User: The target is an SDR family NAD(P)-dependent oxidoreductase from Pseudomonadota.

Target sequence: MPNKIILVTGSSSGFGRLTAEALGRAGHTVYAAMRDVAGRNAQNAAELSAIESTDIRPIELDVQSEPSTKAAVEKIIAESGQADVVVHDAGHMMFGPAEAFTPE

Starting nanobody, numbered sequentially along the chain: QVQLQESGGGLVQPGGSLRLSCAASGLTIRNAAISWYRQAPGKERELVATTFGRSGSTQYADSVKGRFTISRDNAKNTVSLQMNSLKPEDTAVYYCNLLDSRGYEISQYWGQGTQVTVSS

The predicted pose of the binder on its target:
Amino acid sequence: MPNKIILVTGSSSGFGRLTAEALGRAGHTVYAAMRDVAGRNAQNAAELSAIESTDIRPIELDVQSEPSTKAAVEKIIAESGQADVVVHDAGHMMFGPAEAFTPE
Amino acid sequence: QVQLQESGGGLVQPGGSLRLSCAASGLTIRNAAISWYRQAPGKERELVATTFGRSGSTQYADSVKGRFTISRDNAKNTVSLQMNSLKPEDTAVYYCNLLDSRGYEISQYWGQGTQVTVSS
Repeated sequence: MPNKIILVTGSSSGFGRLTAEALGRAGHTVYAAMRDVAGRNAQNAAELSAIESTDIRPIELDVQSEPSTKAAVEKIIAESGQADVVVHDAGHMMFGPAEAFTPE
Repeated sequence: QVQLQESGGGLVQPGGSLRLSCAASGLTIRNAAISWYRQAPGKERELVATTFGRSGSTQYADSVKGRFTISRDNAKNTVSLQMNSLKPEDTAVYYCNLLDSRGYEISQYWGQGTQVTVSS
């Protein structure tokens, strides 16, 4: 049984989107991070969240903004308790909230 | 046949409130992503609010945060938009949008729209 809480950056298109979809279909809880979730990416976010039999949760994230990163981490922790894995657009992985999110 | 029926639009004074409703028939909304969009004359259509698919989490455009609340009632198969503290800038046609995914296909449905006019 999958039990990982995964944050995928760059989820609106390309590799990030394919990764978020694959992890969601594998049974993980996926936070599909993108910019402008309530703007230009609203349709992309809605599409990901509607994928049958998955738990994919669109979330606002600008990776170059510390306030945006903090808000995203706070939401993930509030909803799921932790983030187990972070997948960046280039496919690199980081483990654990302390190493992945370094929340202050 | 899938249909979205919007209601609740009208004329209201600045500072007033309206509640829009979107009733879906022909499918269940439980796992669907449902959004309200709006389009004012001469402007591009813009997202107002979304209640995301299975999780039910929500997102709002910055211009409406704190004033509008989207909610879903899966038992009644409806989504509502409570609009408080309305401003003239909120004047637009409001559309309900539903995305549903079965297997590898995503189906998209639009309502016909309901006019909201905020004017003194």

Advisor: Every structure and binding outcome here is a computed prediction, and none has been measured.

User: Round 1 is Ser101Arg in the binder's CDR3, where the serine rests against target Ala50 and Ile51. What happens?

Advisor: The modelled interaction gets much stronger, and Arg101 enters the baseline. It keeps both contacts, forms a salt bridge with target Glu21, and lies along target Glu47, hydrogen bonding to its backbone. Its length and charge probably outweigh both the nearby positive charges of target Arg17 and Arg25 and a lost backbone hydrogen bond from binder Gly103 to target Glu52.

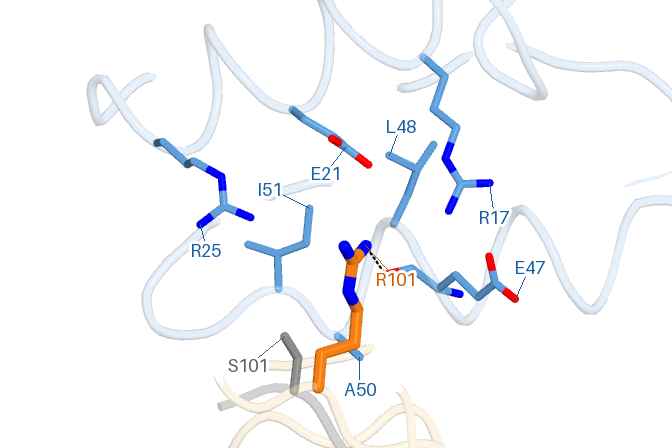
Ser101Arg near target Glu21, Glu47, Ala50 and Ile51, with the old side chain gray, the new one orange and target residues blue. The close-ups each come from a single predicted structure, whose polar contacts are dashed; the description keeps to bonds found in a majority of the models.

User: Round 2 combines Ser55Ile in CDR2 with Leu99Tyr in CDR3. The serine touches target Arg57, and the leucine meets target Ala46 and Glu47.

Advisor: The pair is predicted to be strongly deleterious, and no reliable binding arrangement emerges. Tyrosine may be too bulky against the target helix, but either mutation could be responsible.

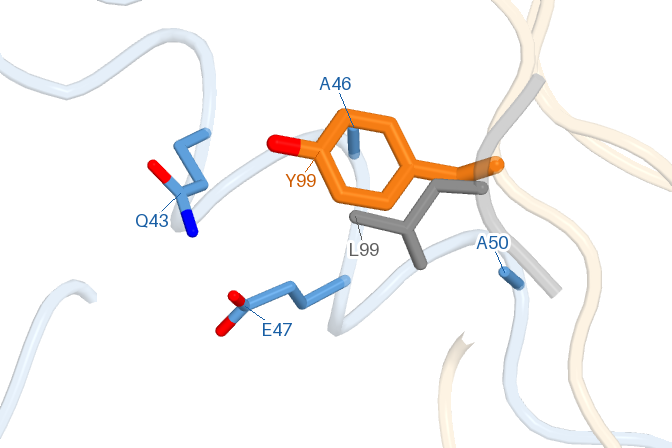
Leu99Tyr beside target Gln43, Ala46, Glu47 and Ala50.

User: What about Gly53Asn with Leu99Phe in round 3? Binder Gly53, in CDR2, hydrogen bonds through its backbone to target Ser49, and Leu99 still meets target Ala46 and Glu47.

Advisor: The modelled interaction gets far weaker, with no trustworthy placement of the nanobody. A ring at 99 may again crowd the helix, though replacing a flexible glycine could also strain CDR2.

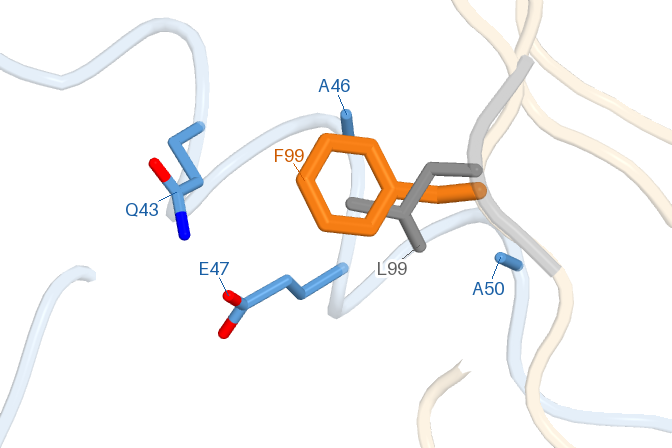
Leu99Phe with target Gln43, Ala46, Glu47 and Ala50.

User: Round 4 tries Arg101Ile. The arginine pairs with target Glu21 and contacts target Glu47, Ala50 and Ile51.

Advisor: This mutation is predicted to be highly deleterious, leaving the binding geometry uncertain. Isoleucine can form neither a salt bridge nor a side-chain hydrogen bond, so hydrophobic contact alone seems insufficient here.

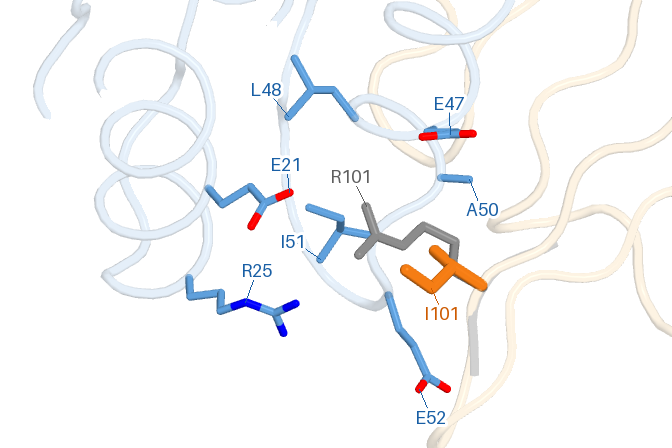
Arg101Ile, overlaid on the baseline's pose, near target Glu21, Glu47 and Ile51.

User: Round 5 pairs Arg101Ile with Asn31Gln in CDR1. The arginine has those same partners, and the asparagine leans on target Glu52.

Advisor: Again the modelled interaction is much weaker, and no dependable complex forms. Arg101Ile does this by itself, so we learn only that Gln31 does not rescue it.

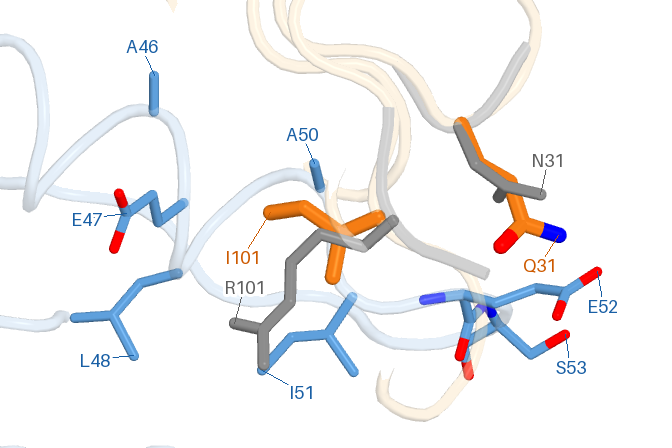
Arg101Ile and Asn31Gln, overlaid on the baseline's pose, near target Glu47, Ile51, Glu52 and Ser53.

User: Round 6 is Phe52Tyr in CDR2. The ring lies against target Val37, Ala45, Ala46, Ser49 and Pro58.

Advisor: It is predicted to be beneficial, so Tyr52 joins Arg101 in the baseline. Tyrosine keeps those contacts except Val37, while binder Gly53 loses its hydrogen bond to target Ser49. A ring plausibly suits this patch of small side chains, but the contacts do not explain why the hydroxyl helps.

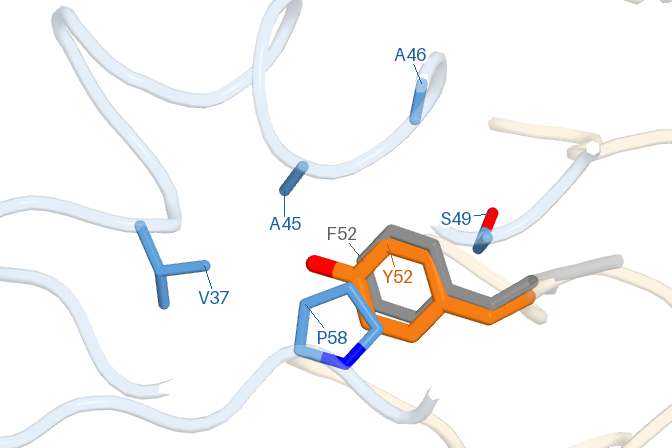
Phe52Tyr among target Val37, Ala45, Ala46, Ser49 and Pro58.

User: Round 7 brings Ser57Thr and Leu99Ile. Binder Ser57, in CDR2, touches target Arg57, and Leu99 touches target Ala46 and Glu47.

Advisor: The modelled interaction gets stronger, and both mutations are carried forward. Thr57 stays against target Arg57, while Ile99 keeps only Glu47. Binder Asn31 gains a hydrogen bond to the backbone of target Ser53, Gly53 recovers its bond to target Ser49, and framework Leu47 meets target Ala42. The two beta-branched residues may seat the loops better, though neither can be credited alone.

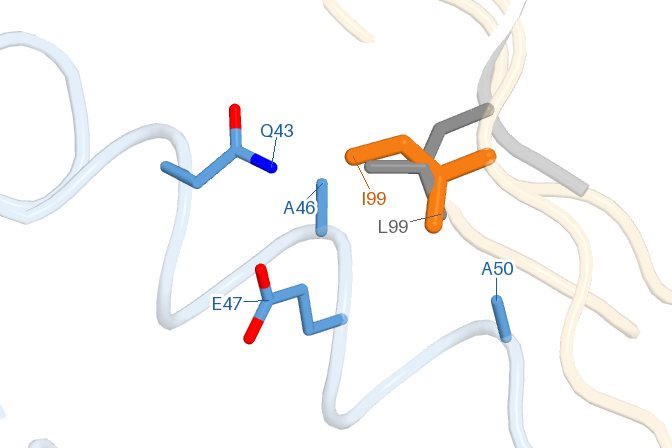
Leu99Ile facing target Gln43, Ala46, Glu47 and Ala50.

User: In round 8, how does Ile99Arg fare? The isoleucine sits against target Glu47.

Advisor: The prediction is strongly deleterious, with no convincing docked position. Despite the neighbouring negative charge, arginine probably needs more room than this site offers, which would also fit the results for the pairs containing Tyr99 and Phe99.

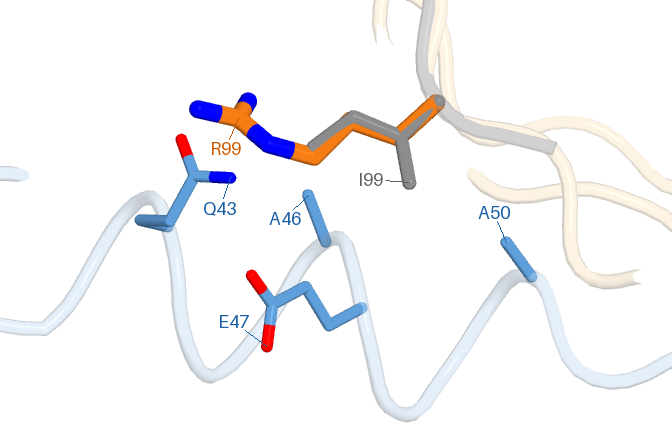
Ile99Arg, overlaid on the baseline's pose, near target Ala46, Glu47 and Ala50.

User: Round 9 is Arg54Ile, at a CDR2 position that touches target Ser53.

Advisor: This is predicted to be neutral, and the baseline keeps Arg54. Isoleucine makes the same contact, suggesting that the positive charge contributes little beside this target loop.

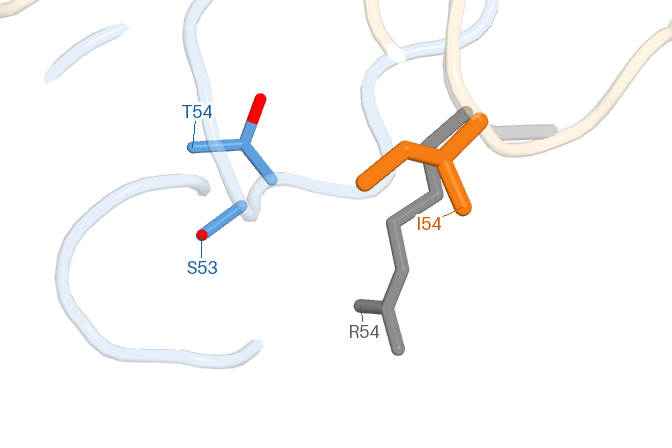
Arg54Ile next to target Ser53 and Thr54.

User: And Arg102Gln in round 10? This CDR3 arginine rests on target Glu52.

Advisor: The modelled interaction is essentially unchanged, so Arg102 stays. Glutamine only grazes Glu52, and two hydrogen bonds disappear: binder Asn31 to the backbone of target Ser53, and the backbone link from Arg101 to target Glu52. Neither those bonds nor the charge at 102 appears essential.

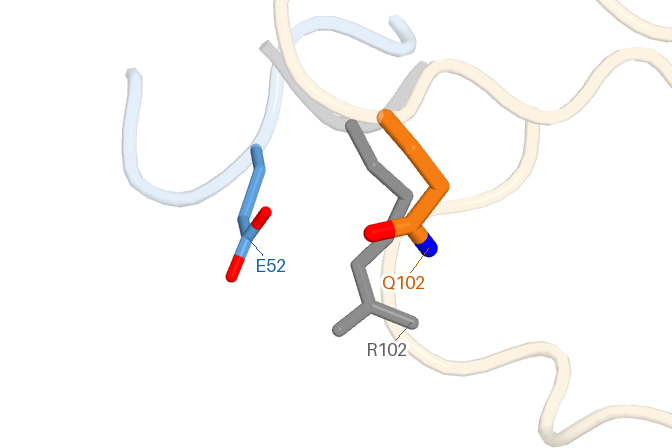
Arg102Gln alongside target Glu52.

User: Round 11 combines Asn31Gln and Ser55Glu. Asn31 touches target Glu52 and hydrogen bonds to the backbone of target Ser53, while Ser55 touches target Arg57.

Advisor: Together they are predicted to be neutral, and neither is kept. Gln31 retains Glu52 and hydrogen bonds to the backbone of target Ile51, Ser53 and Thr54. Binder Arg30 gains a salt bridge with target Glu52, and Arg54 meets target Asp55. However, Glu55 finds no stable partner, and binder Gly53 and Thr57 lose their contacts. Gains in CDR1 may offset losses in CDR2.

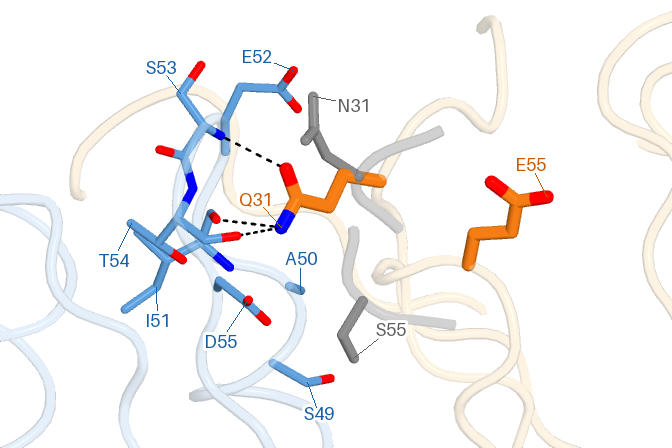
Asn31Gln and Ser55Glu along the target stretch from Ser49 to Asp55.

User: Round 12 is Ser55Asp alone, again replacing the serine against target Arg57.

Advisor: Here the modelled interaction gets weaker. The aspartate forms a salt bridge with target Arg57 but also sits near the like charge of target Asp55. Binder Asn31 loses its hold on target Glu52 and Ser53, and Gly53 its bond to target Ser49. Repulsion and shifted loops may cost more than the salt bridge returns.

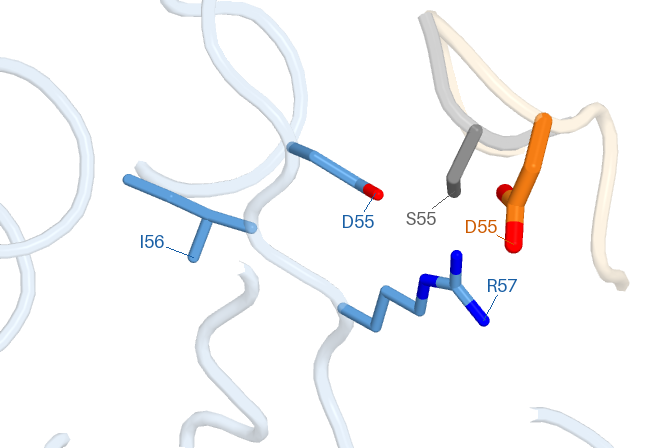
Ser55Asp near target Asp55, Ile56 and Arg57.

User: Round 13 tries Ile106Thr in CDR3, where the isoleucine touches target Glu47.

Advisor: The predicted effect is neutral, leaving the baseline as it is. Threonine makes no lasting target contact, while Arg101 gains a backbone hydrogen bond with target Ala50. The contact at 106 seems dispensable.

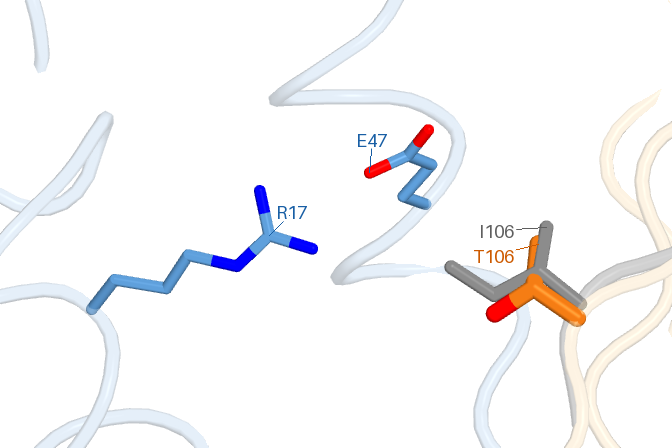
Ile106Thr with target Arg17 and Glu47.

User: Round 14 has Thr57Glu and Gly103Gln. Thr57 lies against target Arg57, and the backbone of Gly103, in CDR3, hydrogen bonds to target Arg25.

Advisor: This combination is predicted to be deleterious. Gln103 preserves the backbone bond, but binder Glu57 leaves target Arg57 and lies near the negative charge of target Glu79. Binder Asn31 also loses target Glu52 and Ser53. Repulsion is a plausible cause, although Gln103 may contribute.

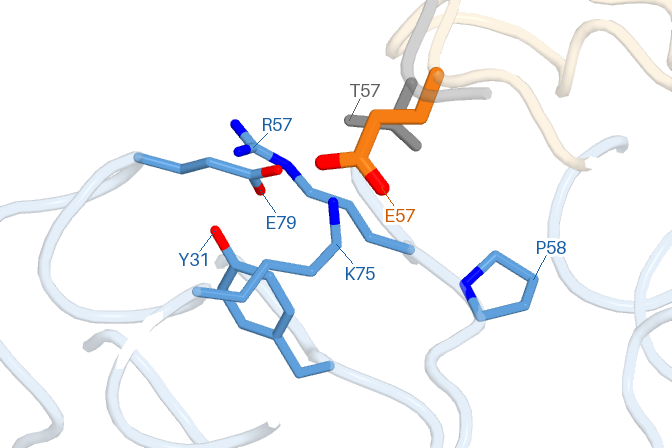
Thr57Glu near target Arg57, Pro58, Lys75 and Glu79.

User: What do Ser55Asn and Ile99Leu do in round 15? Ser55 touches target Arg57, and Ile99 touches target Glu47.

Advisor: They make the modelled interaction weaker. Asn55 keeps target Arg57 and hydrogen bonds to target Asp55 and the backbone of Ile56, while Leu99 touches both target Ala46 and Glu47. Yet binder Asn31 and Gly53 lose their contacts, as they do with Ser55Asp. The loops may sit less well despite the local gains, but the two mutations' effects cannot be separated.

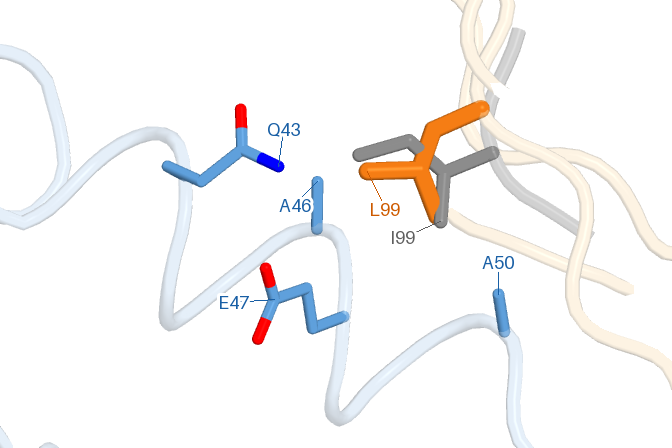
Ile99Leu beside target Gln43, Ala46, Glu47 and Ala50.

User: Round 16 is Tyr104Asn. This CDR3 tyrosine just brushes target Arg25.

Advisor: The mutation is predicted to be neutral and is not adopted. Asparagine has no persistent target contact, and binder Gln59 loses target Ala38. The ring at 104 probably contributes little.

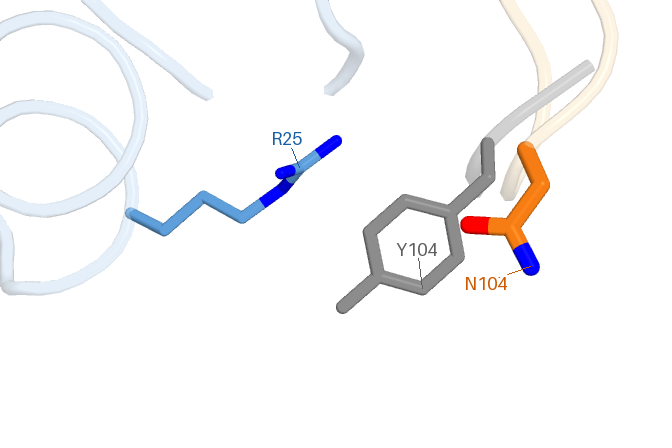
Tyr104Asn near target Arg25.

User: Round 17 tries Tyr52Thr, replacing the ring that covers target Ala45, Ala46, Ser49 and Pro58.

Advisor: The modelled interaction becomes far weaker. Threonine keeps Ser49 and Pro58 but misses both alanines. Binder Asn31 and Gly53 lose their hydrogen bonds, and Gln59 trades target Ala38 for a bond to the backbone of target Pro58. Ile99 and Arg101 make new contacts with target Ala50, but these apparently cannot replace the broad coverage of a ring.

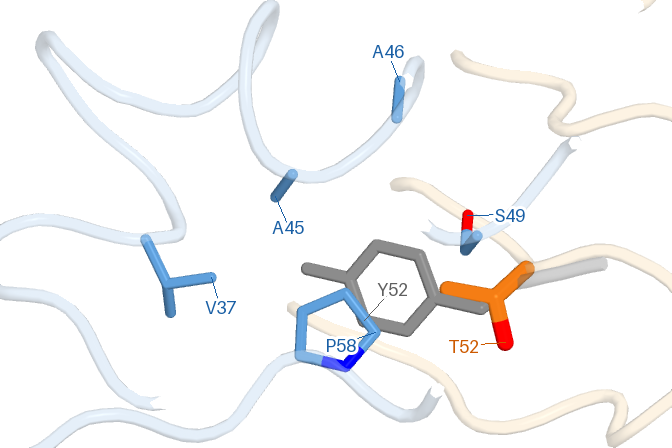
Tyr52Thr among target Val37, Ala45, Ala46, Ser49 and Pro58.

User: Round 18 is Arg101Tyr. The arginine pairs with target Glu21, touches target Ala50 and Ile51, and hydrogen bonds to the backbone of target Glu47 and Glu52.

Advisor: A large deleterious effect is predicted, and the nanobody has no well-defined position. Tyrosine offers bulk and a hydroxyl but, like serine and isoleucine, no positive charge. The salt bridge is probably much of what favors arginine.

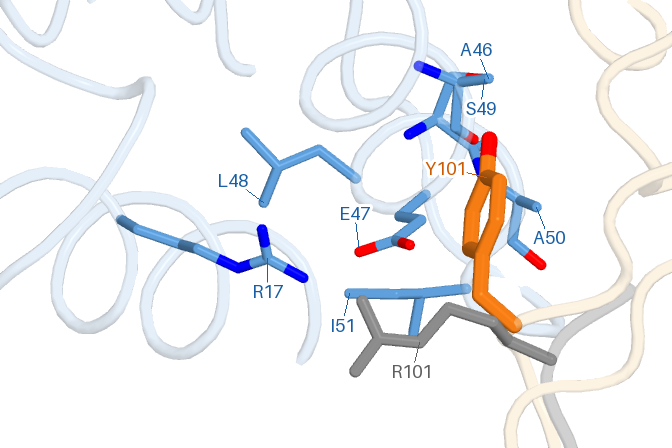
Arg101Tyr, overlaid on the baseline's pose, near target Arg17, Glu47, Ala50 and Ile51.

User: Which design is best overall?

Advisor: It is the baseline from round 7, carrying Phe52Tyr, Ser57Thr, Leu99Ile and Ser101Arg. Its modelled interaction is much stronger than the starting nanobody's, though the interface is predicted with only moderate confidence.

Final sequence: QVQLQESGGGLVQPGGSLRLSCAASGLTIRNAAISWYRQAPGKERELVATTYGRSGTTQYADSVKGRFTISRDNAKNTVSLQMNSLKPEDTAVYYCNLIDRRGYEISQYWGQGTQVTVSS

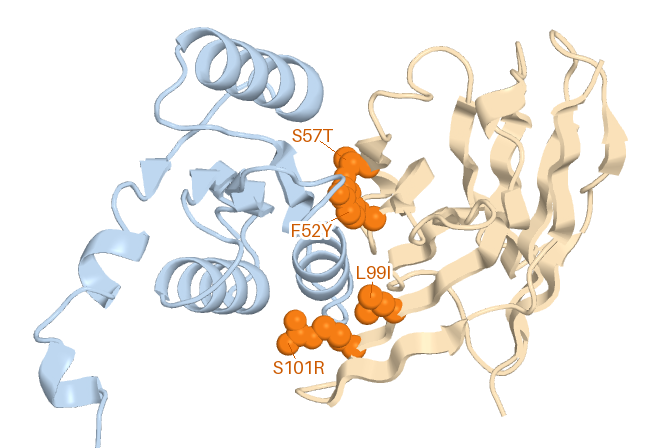
The final complex, with the target pale blue, the binder pale orange and side chains that differ from the start as orange spheres.

User: What does this target want from a binder?

Advisor: The predictions favor two anchors around the target helix that includes Ala45 through Ala50. One is arginine at binder position 101, long and positive enough to pair with target Glu21 while bonding to the backbone of target Glu47. The other is an aromatic ring at binder position 52, preferably tyrosine, covering target Ala45, Ala46, Ser49 and Pro58.

Around these, they favor a compact aliphatic residue at binder 99 and small, uncharged residues at binder 55 and 57, with Ile99 and Thr57 supported only as a pair. Keeping binder 31 against target Glu52 accompanies the better designs, while binder 54, 102, 104 and 106 each tolerate the substitution tried.

They disfavor losing either anchor, arginine at binder 99 and aspartate at binder 55. Rings at 99 and glutamate at 57 also look unfavorable, although each appears only alongside another mutation. An added salt bridge or hydrogen bond is no assurance of stronger predicted binding when neighbouring loops lose their contacts.